# A two-helix grip on the W69-D70 corner of ribosome-recycling factor

The target here was a bacterial ribosome-recycling factor, the protein that helps split the ribosome after translation ends. The site in question poses a mixed chemical problem. Exposed aromatic rings sit beside acidic, basic and small polar residues, so a binder must cover greasy surface and still give the charged and polar groups suitable partners. The binder was a small helical protein of 67 residues. Both the structures and the outcomes described below were computed, not measured; no experiment has yet checked any of these effects.

Target sequence: MENIIKSLKEKLQKAKEFFENEIATVRTGRANSILVEDIRVDVYGSPMRIKDIASITIPDATSISVSPWDKSNLKPIETSIQNANLGVGVVNNGETIRVVLPELSLERREEMKKVVLKKCEEAKIAMRNSRREAMDEAKKKEKEVGEDAVERIEKEIQQALDKAIEELDNITERKNKEISG

Starting binder sequence: SKDEELLARMAEAVKSFRKYAKQAKDPEERREIRRKFEILLFLLAKGVSPRNARLVQKYYREVRDFQ

Predicted structure:
């Protein structure tokens, strides 16, 4: 019975973390290294993350500077960023790559907000499935632990879900305010 | 030649390491920068002929011993 709540809370936390990771790269108009740092670049015979082959700095609020440690990687890095379709400008000056975040149009901002909302709903669906699994596990133990114990656990399951949903809604609201500027 | 190109890229990497290691905010960040550059040098060195092993080792020591 105690393992049911622990397992549920772990699954809810994983769904929340997945959601947070999914929206972290949704553009807000402000420069952040997370936009590019995990992009894979085929160099040295394997896919390498940008943060493992270059220094990434934020020289101002609207640009990201990527300085490869091995200048031979300039073109592969430039190409990989372009192919990521981030809606950014990419400038290669032969020494560094400047990623420029142009101002998002109102239409583009609304599109980004819809993406965040869709991801939030997908996370809620995953959370509701975890709730169903936990409720089913609790019901299977009714003959062993009795009706009162099952009712208590079911209440805890619902409370854990309600808290997790509230956290998702708060994260979504904060992200969408950032997108609006 | 391939050796000359790879050795030039290693020398450039050592220069970059010195720049970024000096800019490190604390010893943990410096240690992480050193680790990443050691990996980079290893990847570049894989293609260098054994006849240039002394210069390759020189570049490794420059990163390892930097302070």
């Amino acid at each position: 019975m105690e393992n049911i709540i622990k397992s549920l809370k772990e699954k809810l936390q994983k769904a929340k973390e997945f959601f947070e990771n999914e929206i972290a790269t949704v553009r807000t108009g402000r420069a952040n290294s997370i936009l590019v740092e995990d992009i894979r670049v085929d160099v040295y015979g394997s896919p390498m993350r940008i943060k493992d082959i270059a220094s990434i700095t934020i020289p101002d609020a609207t640009s990201i500077s990527v300085s490869p440690w091995d200048k031979s990687n300039l073109k592969p890095i430039e190409t990989s960023i372009q192919n990521a379709n981030l809606g950014v400008g990419v400038v290669n000056n032969g020494e560094t790559i400047r990623v420029v975040l142009p101002e998002l149009s109102l239409e583009r901002r609304e599109e980004m907000k819809k993406v965040v909302l869709k991801k939030c709903e997908e996370a809620k669906i995953a959370m509701r499935n975890s709730r169903r699994e936990a409720m089913d596990e609790a019901k299977k133990k009714e003959k062993e632990v009795g009706e009162d114990a099952v009712e208590r656990i079911e209440k805890e399951i619902q409370q854990a879900l309600d808290k997790a949903i509230e956290e998702l809604d708060n994260i979504t609201e904060r992200k969408n305010k950032e997108i609006s500027g | 030649s391939k050796d000359e190109e790879l050795l030039a890229r290693m020398a450039e990497a050592v220069k970059s390491f010195r720049k970024y290691a000096k800019q490190a905010k604390d010893p943990e960040e410096r240690r992480e920068i050193r680790r990443k550059f050691e990996i980079l040098l290893f990847l570049l060195a894989k293609g260098v002929s054994p006849r240039n092993a002394r210069l390759v080792q020189k570049y490794y020591r420059e990163v390892r011993d930097f302070q």

On the target, the site runs from Y44 and M48 through K51, D52 and I53 to S55, then picks up again at S67 and P68, the loop residues W69 and D70, and the helical K71, S72 and N73. The starting binder had no reliably predicted pose here, and it served as the first template.

## Binder helix 1 and the W69-S72 segment

The first round swapped in A13V, and the result was predicted to be a stronger binder. The starting pose was too uncertain to say what A13 had touched. In the new model V13, on helix 1, lay against the target's D70. Valine is larger and more hydrophobic than alanine, which may have helped this helix settle. A13V was carried forward.

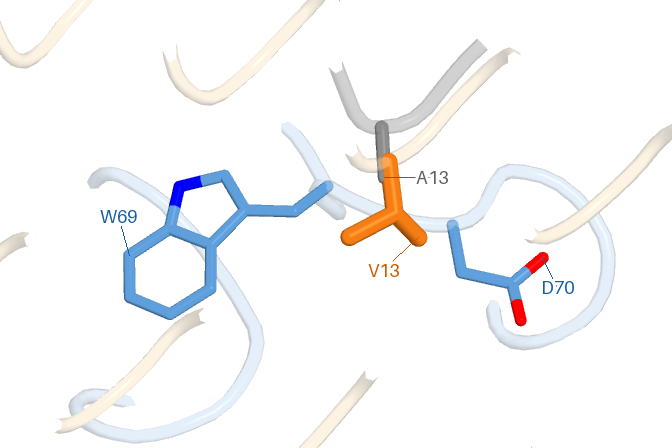
Close-up of A13V near target residues W69 and D70, with the old side chain in gray, the new one in orange and the target's residues in blue. Dashes in these pictures mark polar contacts in a single prediction; the description keeps to bonds found in a majority of the models.

The next round tried R9W, and the verdict was reduced binding, by a large predicted margin. In the template, R9 on helix 1 rested against the target's D70 and S72, forming a salt bridge with D70 and a hydrogen bond to S72. With W9 the model no longer settled on a dependable pose. Tryptophan carries no charge to pair with D70, which probably accounts for much of the loss. The template stayed as it was.

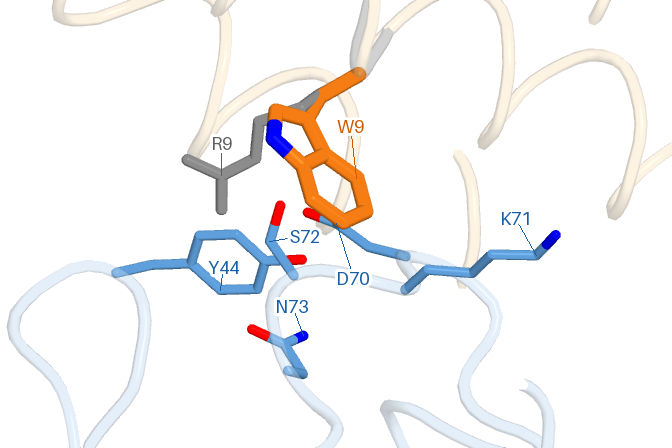
Close-up of R9W, laid onto the template's pose, near target residues Y44, D70, K71, S72 and N73.

The S16N substitution came next and was predicted to enhance affinity for the target. S16 lay on helix 1 against the target's W69, its side chain hydrogen-bonded to the W69 backbone. N16 kept both contacts, so the contacts alone do not explain the gain. Asparagine is larger than serine and still polar, and may simply have filled the space better. S16N joined the template.

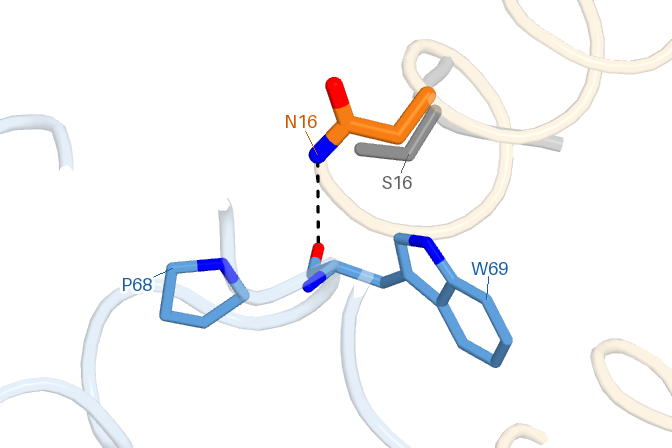
Close-up of S16N near target residues P68 and W69.

E12R, when placed in the template, shifted predicted binding unfavorably, and strongly so. E12 sat on helix 1 against the target's K71, with its side chain hydrogen-bonded to the K71 backbone, although its negative charge also lay close to that of D70. R12 held no lasting contact with the target. Elsewhere, R9 lost its packing against D70, and N16 its packing against W69. A positive side chain was probably a poor neighbor for K71, whatever relief it offered near D70. The replacement was dropped.

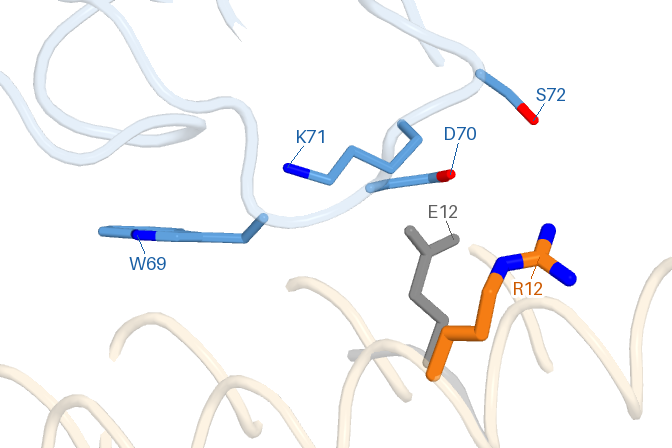
Close-up of E12R near target residues W69, D70, K71 and S72.

The following round combined three helix 1 replacements, and the binder bearing R9K/E12V/V13Y underperformed the template by a wide predicted margin. The template's R9 paired with D70 and S72, E12 bonded to the K71 backbone, and V13 lay against D70. None of the three new side chains could be placed reliably. K9 kept the positive charge, V12 gave up both charge and hydrogen-bonding ability, and Y13 brought in a much bulkier ring. Any of these could have done the damage, and the round cannot say which. The template was unchanged.

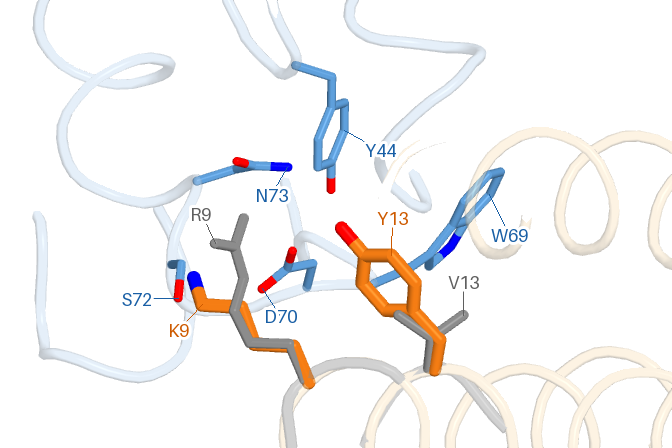
Close-up of R9K and V13Y, laid onto the template's pose, near target residues Y44, W69, D70, S72 and N73.

## Binder helix 2 over W69 and Y44

Following F37L, predicted binding to the target was reduced. F37 lay on helix 2 against the target's W69, and L37 occupied the same place with the same partner. Leucine lacks the aromatic ring, but the contacts do not show why that should matter here. F37 was kept.

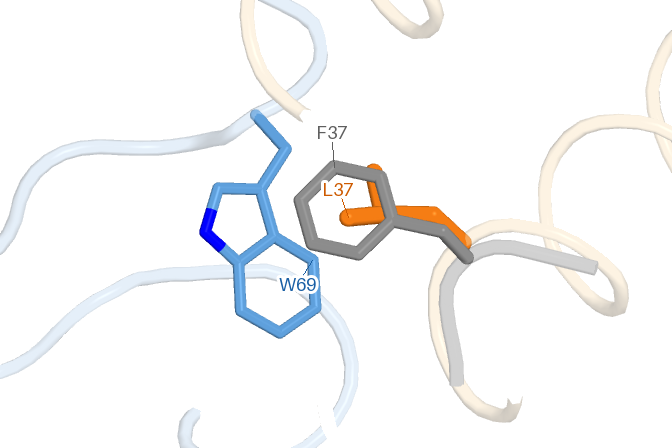
Close-up of F37L near target residue W69.

Swapping in L40I gave what was predicted to be a stronger binder. Position 40, also on helix 2, touched the target's Y44, I53 and W69 both before and after. Leucine and isoleucine are equally hydrophobic in character and the same size, differing only in where they branch, so a slightly better fit in shape is the likeliest reason. I40 became part of the template.

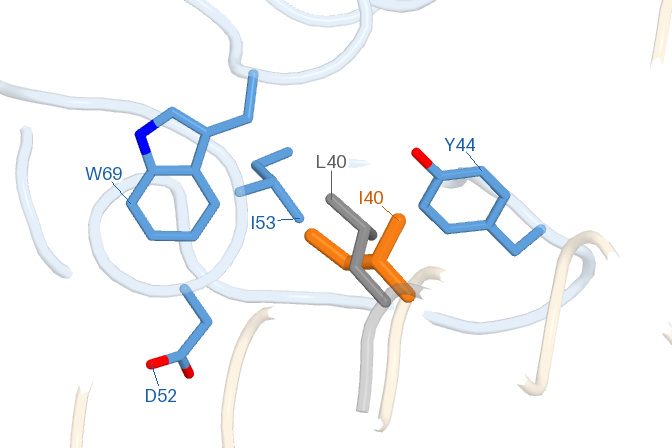
Close-up of L40I near target residues Y44, D52, I53 and W69.

## The W69-D70 loop, from both helices

The verdict on R9D was reduced binding, again by a large predicted margin. The arginine's salt bridge with D70 and its hydrogen bond to S72 were features of the template, and the D9 variant had no dependable pose. Aspartate reverses the charge, so it would probably repel D70 rather than attract it. R9 stayed.

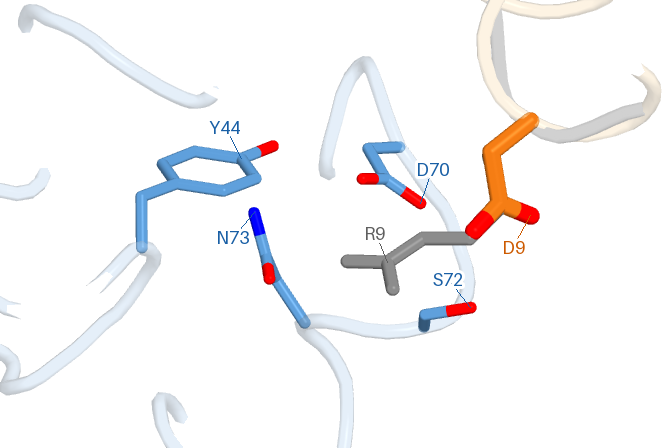
Close-up of R9D, laid onto the template's pose, near target residues Y44, D70, S72 and N73.

The F37M/A45G/F66Y substitution was predicted to be neutral with respect to affinity for the target. M37 covered W69 much as F37 had. A45, on helix 2, and F66, in a loop, had no lasting contact with the target, and neither did G45 or Y66. Methionine is flexible and hydrophobic, so it may be an adequate stand-in at position 37, though small effects from the three changes could have canceled. The template did not change.

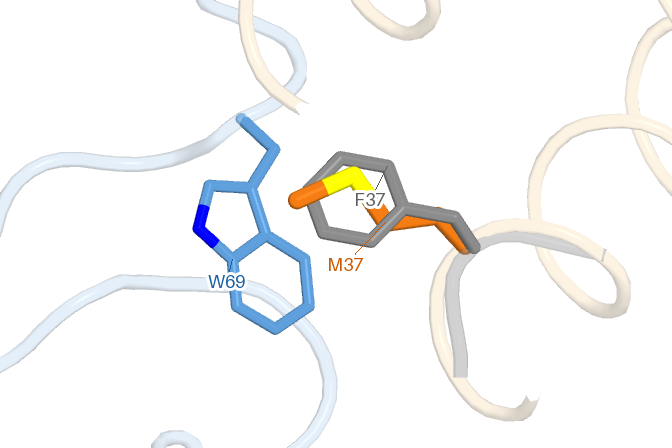
Close-up of F37M near target residue W69.

I33T, when placed in the template, left predicted binding to the target about where it was. Neither I33 nor T33, on helix 2, made a lasting contact with the target, which fits the lack of effect. The template kept I33.

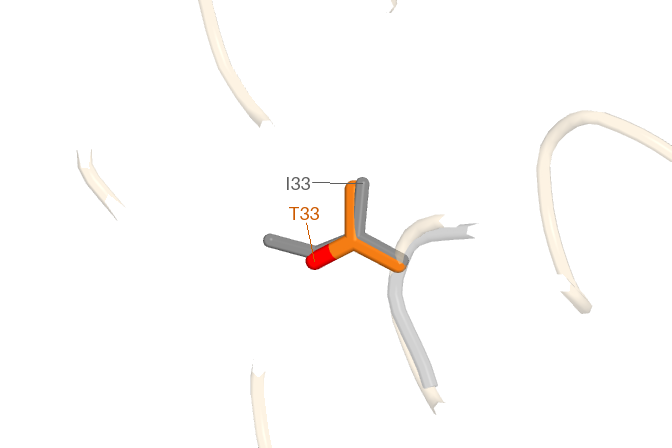
Close-up of I33T, with no target residue close enough to be drawn.

F37L was then tried again, now beside I40, and the binder bearing it underperformed the template in the prediction. As before, both side chains lay against W69, so the contacts still offered no explanation. The result did at least agree with the earlier one in a slightly different background. The template retained F37.

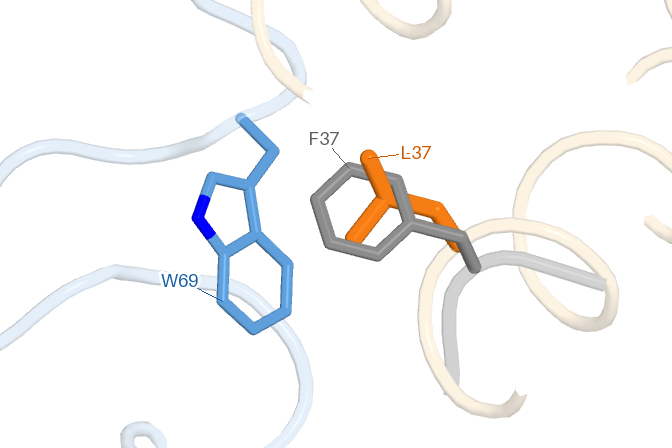
Close-up of F37L near target residue W69, in the template carrying I40.

Following N16L, predicted binding to the target was greatly reduced. N16 had rested against W69 with its side chain hydrogen-bonded to the W69 backbone; with L16, no pose could be trusted. Leucine is close to asparagine in size but cannot make that hydrogen bond, so the missing polarity is the probable cause. N16 stayed in place.

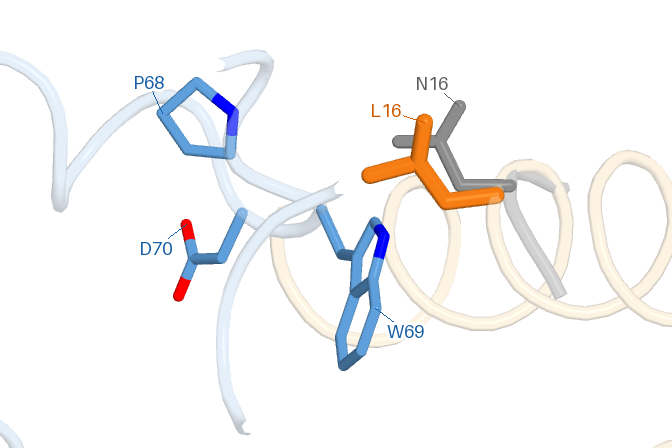
Close-up of N16L, laid onto the template's pose, near target residues P68, W69 and D70.

Swapping in F37V gave a binder predicted to bind about as well as the template. V37 still touched W69, but its surroundings shifted. V13 and I33 now reached W69, and Y20 gained a hydrogen bond to S67, while R9 lost its packing against D70 and K36 its salt bridge with D52. The gains and losses may have roughly balanced. F37 remained in the template.

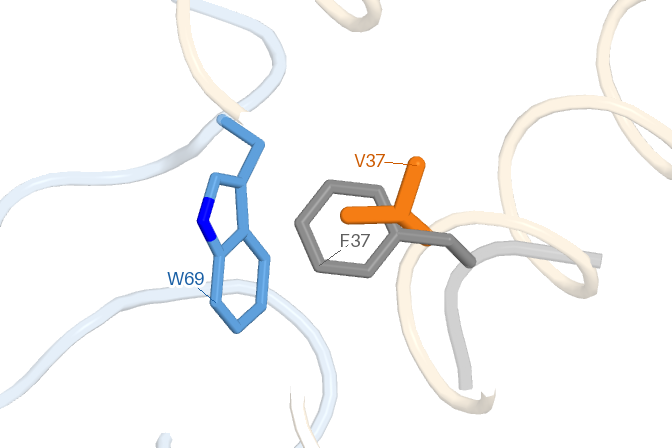
Close-up of F37V near target residue W69.

## Binder helix 2 near M48, and on to helix 3

The verdict on L43E was reduced binding, by prediction. L43, on helix 2, had covered the target's Y44 and M48, whereas E43 kept only Y44. A charged side chain is a poor match for the hydrophobic M48, which probably explains the drop. L43 was retained.

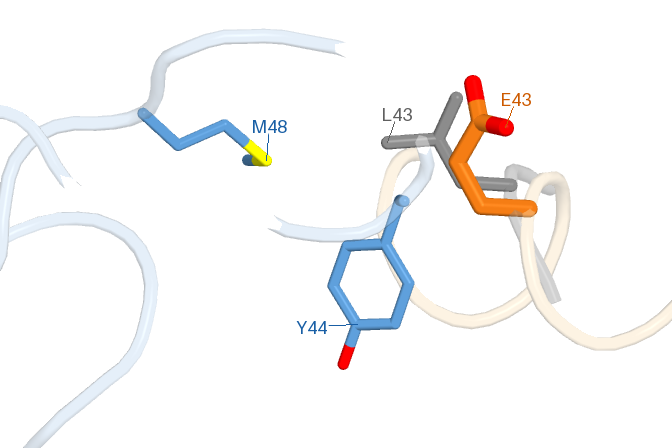
Close-up of L43E near target residues Y44 and M48.

The R31E/E38S/Y60K substitution was predicted to enhance affinity for the target. Positions 31 and 38 lie on helix 2 and position 60 on helix 3, and none had a lasting contact with the target before or after. The contacts therefore do not explain the gain, and it cannot be divided among the three. All three replacements entered the template together.

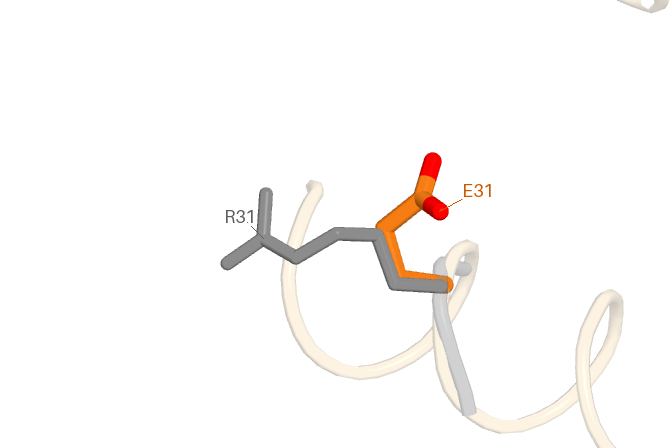
Close-up of R31E, with no target residue close enough to be drawn.

## D70 and Y44 revisited

R9L, when placed in the template, shifted predicted binding unfavorably, and by a large margin. R9 still held D70 through a salt bridge and S72 through a hydrogen bond, and the L9 variant lost any dependable pose. Leucine offers hydrophobic bulk but neither charge nor polarity, probably leaving D70 without a partner. The template kept R9.

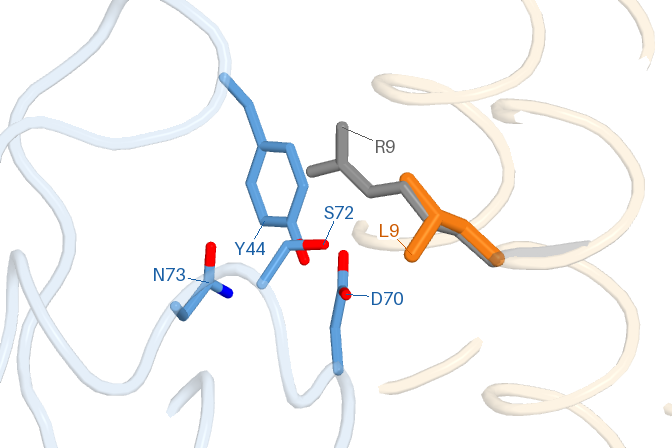
Close-up of R9L, laid onto the template's pose, near target residues Y44, D70, S72 and N73.

The binder bearing L44I performed about like the template in the prediction. Both L44 and I44, on helix 2, rested against the target's Y44. With size and hydrophobic character preserved, a small effect is unsurprising. L44 was kept.

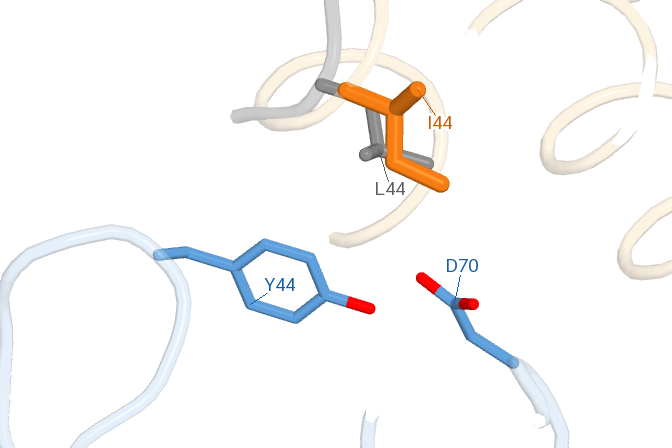
Close-up of L44I near target residues Y44 and D70.

Following R9D, this time in the template carrying E31, S38 and K60, predicted binding to the target was again greatly reduced. The pose was lost as before, and repulsion between D9 and the target's D70 remains the simplest reading. R9 stayed.

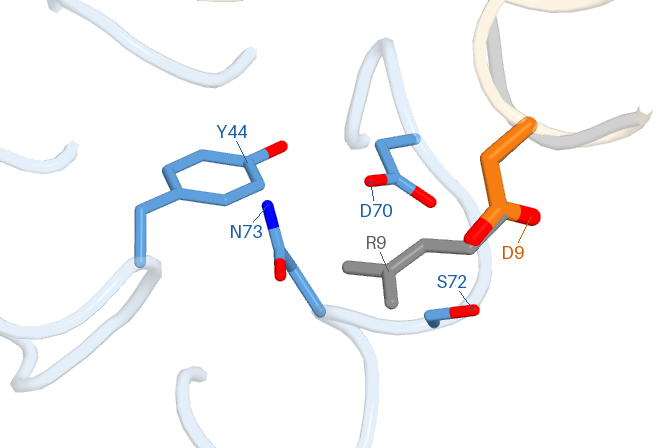
Close-up of R9D, laid onto the template's pose, near target residues Y44, D70, S72 and N73, in the template carrying E31, S38 and K60.

The best design overall was therefore the template carrying A13V, S16N, L40I and R31E/E38S/Y60K. It was predicted to bind far better than the starting binder, and its modelled interface was a confident one.

Final binder sequence: SKDEELLARMAEVVKNFRKYAKQAKDPEEREEIRRKFSIILFLLAKGVSPRNARLVQKYKREVRDFQ

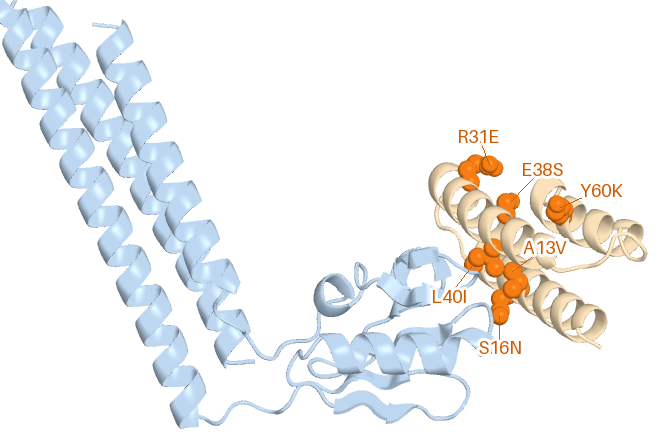
The whole final complex, with the target in pale blue, the binder in pale orange and the side chains that differ from the start as orange spheres.

## What this site wants from a binder

The predictions favor a polar, charge-matched helix 1. Position 9 is the most demanding: arginine pairs with D70 and S72, and tryptophan, leucine and aspartate each cost a great deal. Lysine failed only in company, so it remains unjudged. At position 12, glutamate suits the K71 backbone despite its closeness to D70, and arginine does not. Position 16 needs a side chain that can hydrogen-bond to the W69 backbone, with asparagine favored over serine and leucine to be avoided. Valine is favored over alanine at position 13; tyrosine there was tried only alongside other changes.

Helix 2 should supply hydrophobic cover. Isoleucine is preferred at 40, against Y44, I53 and W69. Leucine suits 43, where glutamate gives up M48, and either leucine or isoleucine serves at 44. Position 37 needs to cover W69, but not necessarily with an aromatic ring: valine matched phenylalanine, methionine did so alongside two other changes, and leucine fell short twice for reasons the contacts do not reveal.

Y20, against S55 and W69, and K36, which forms a salt bridge with D52 and hydrogen-bonds to the K51 backbone, also belong to the final interface, but neither was varied. Finally, the joint gain from positions 31, 38 and 60 suggests that residues away from the contact surface can matter too, though which of them did remains open.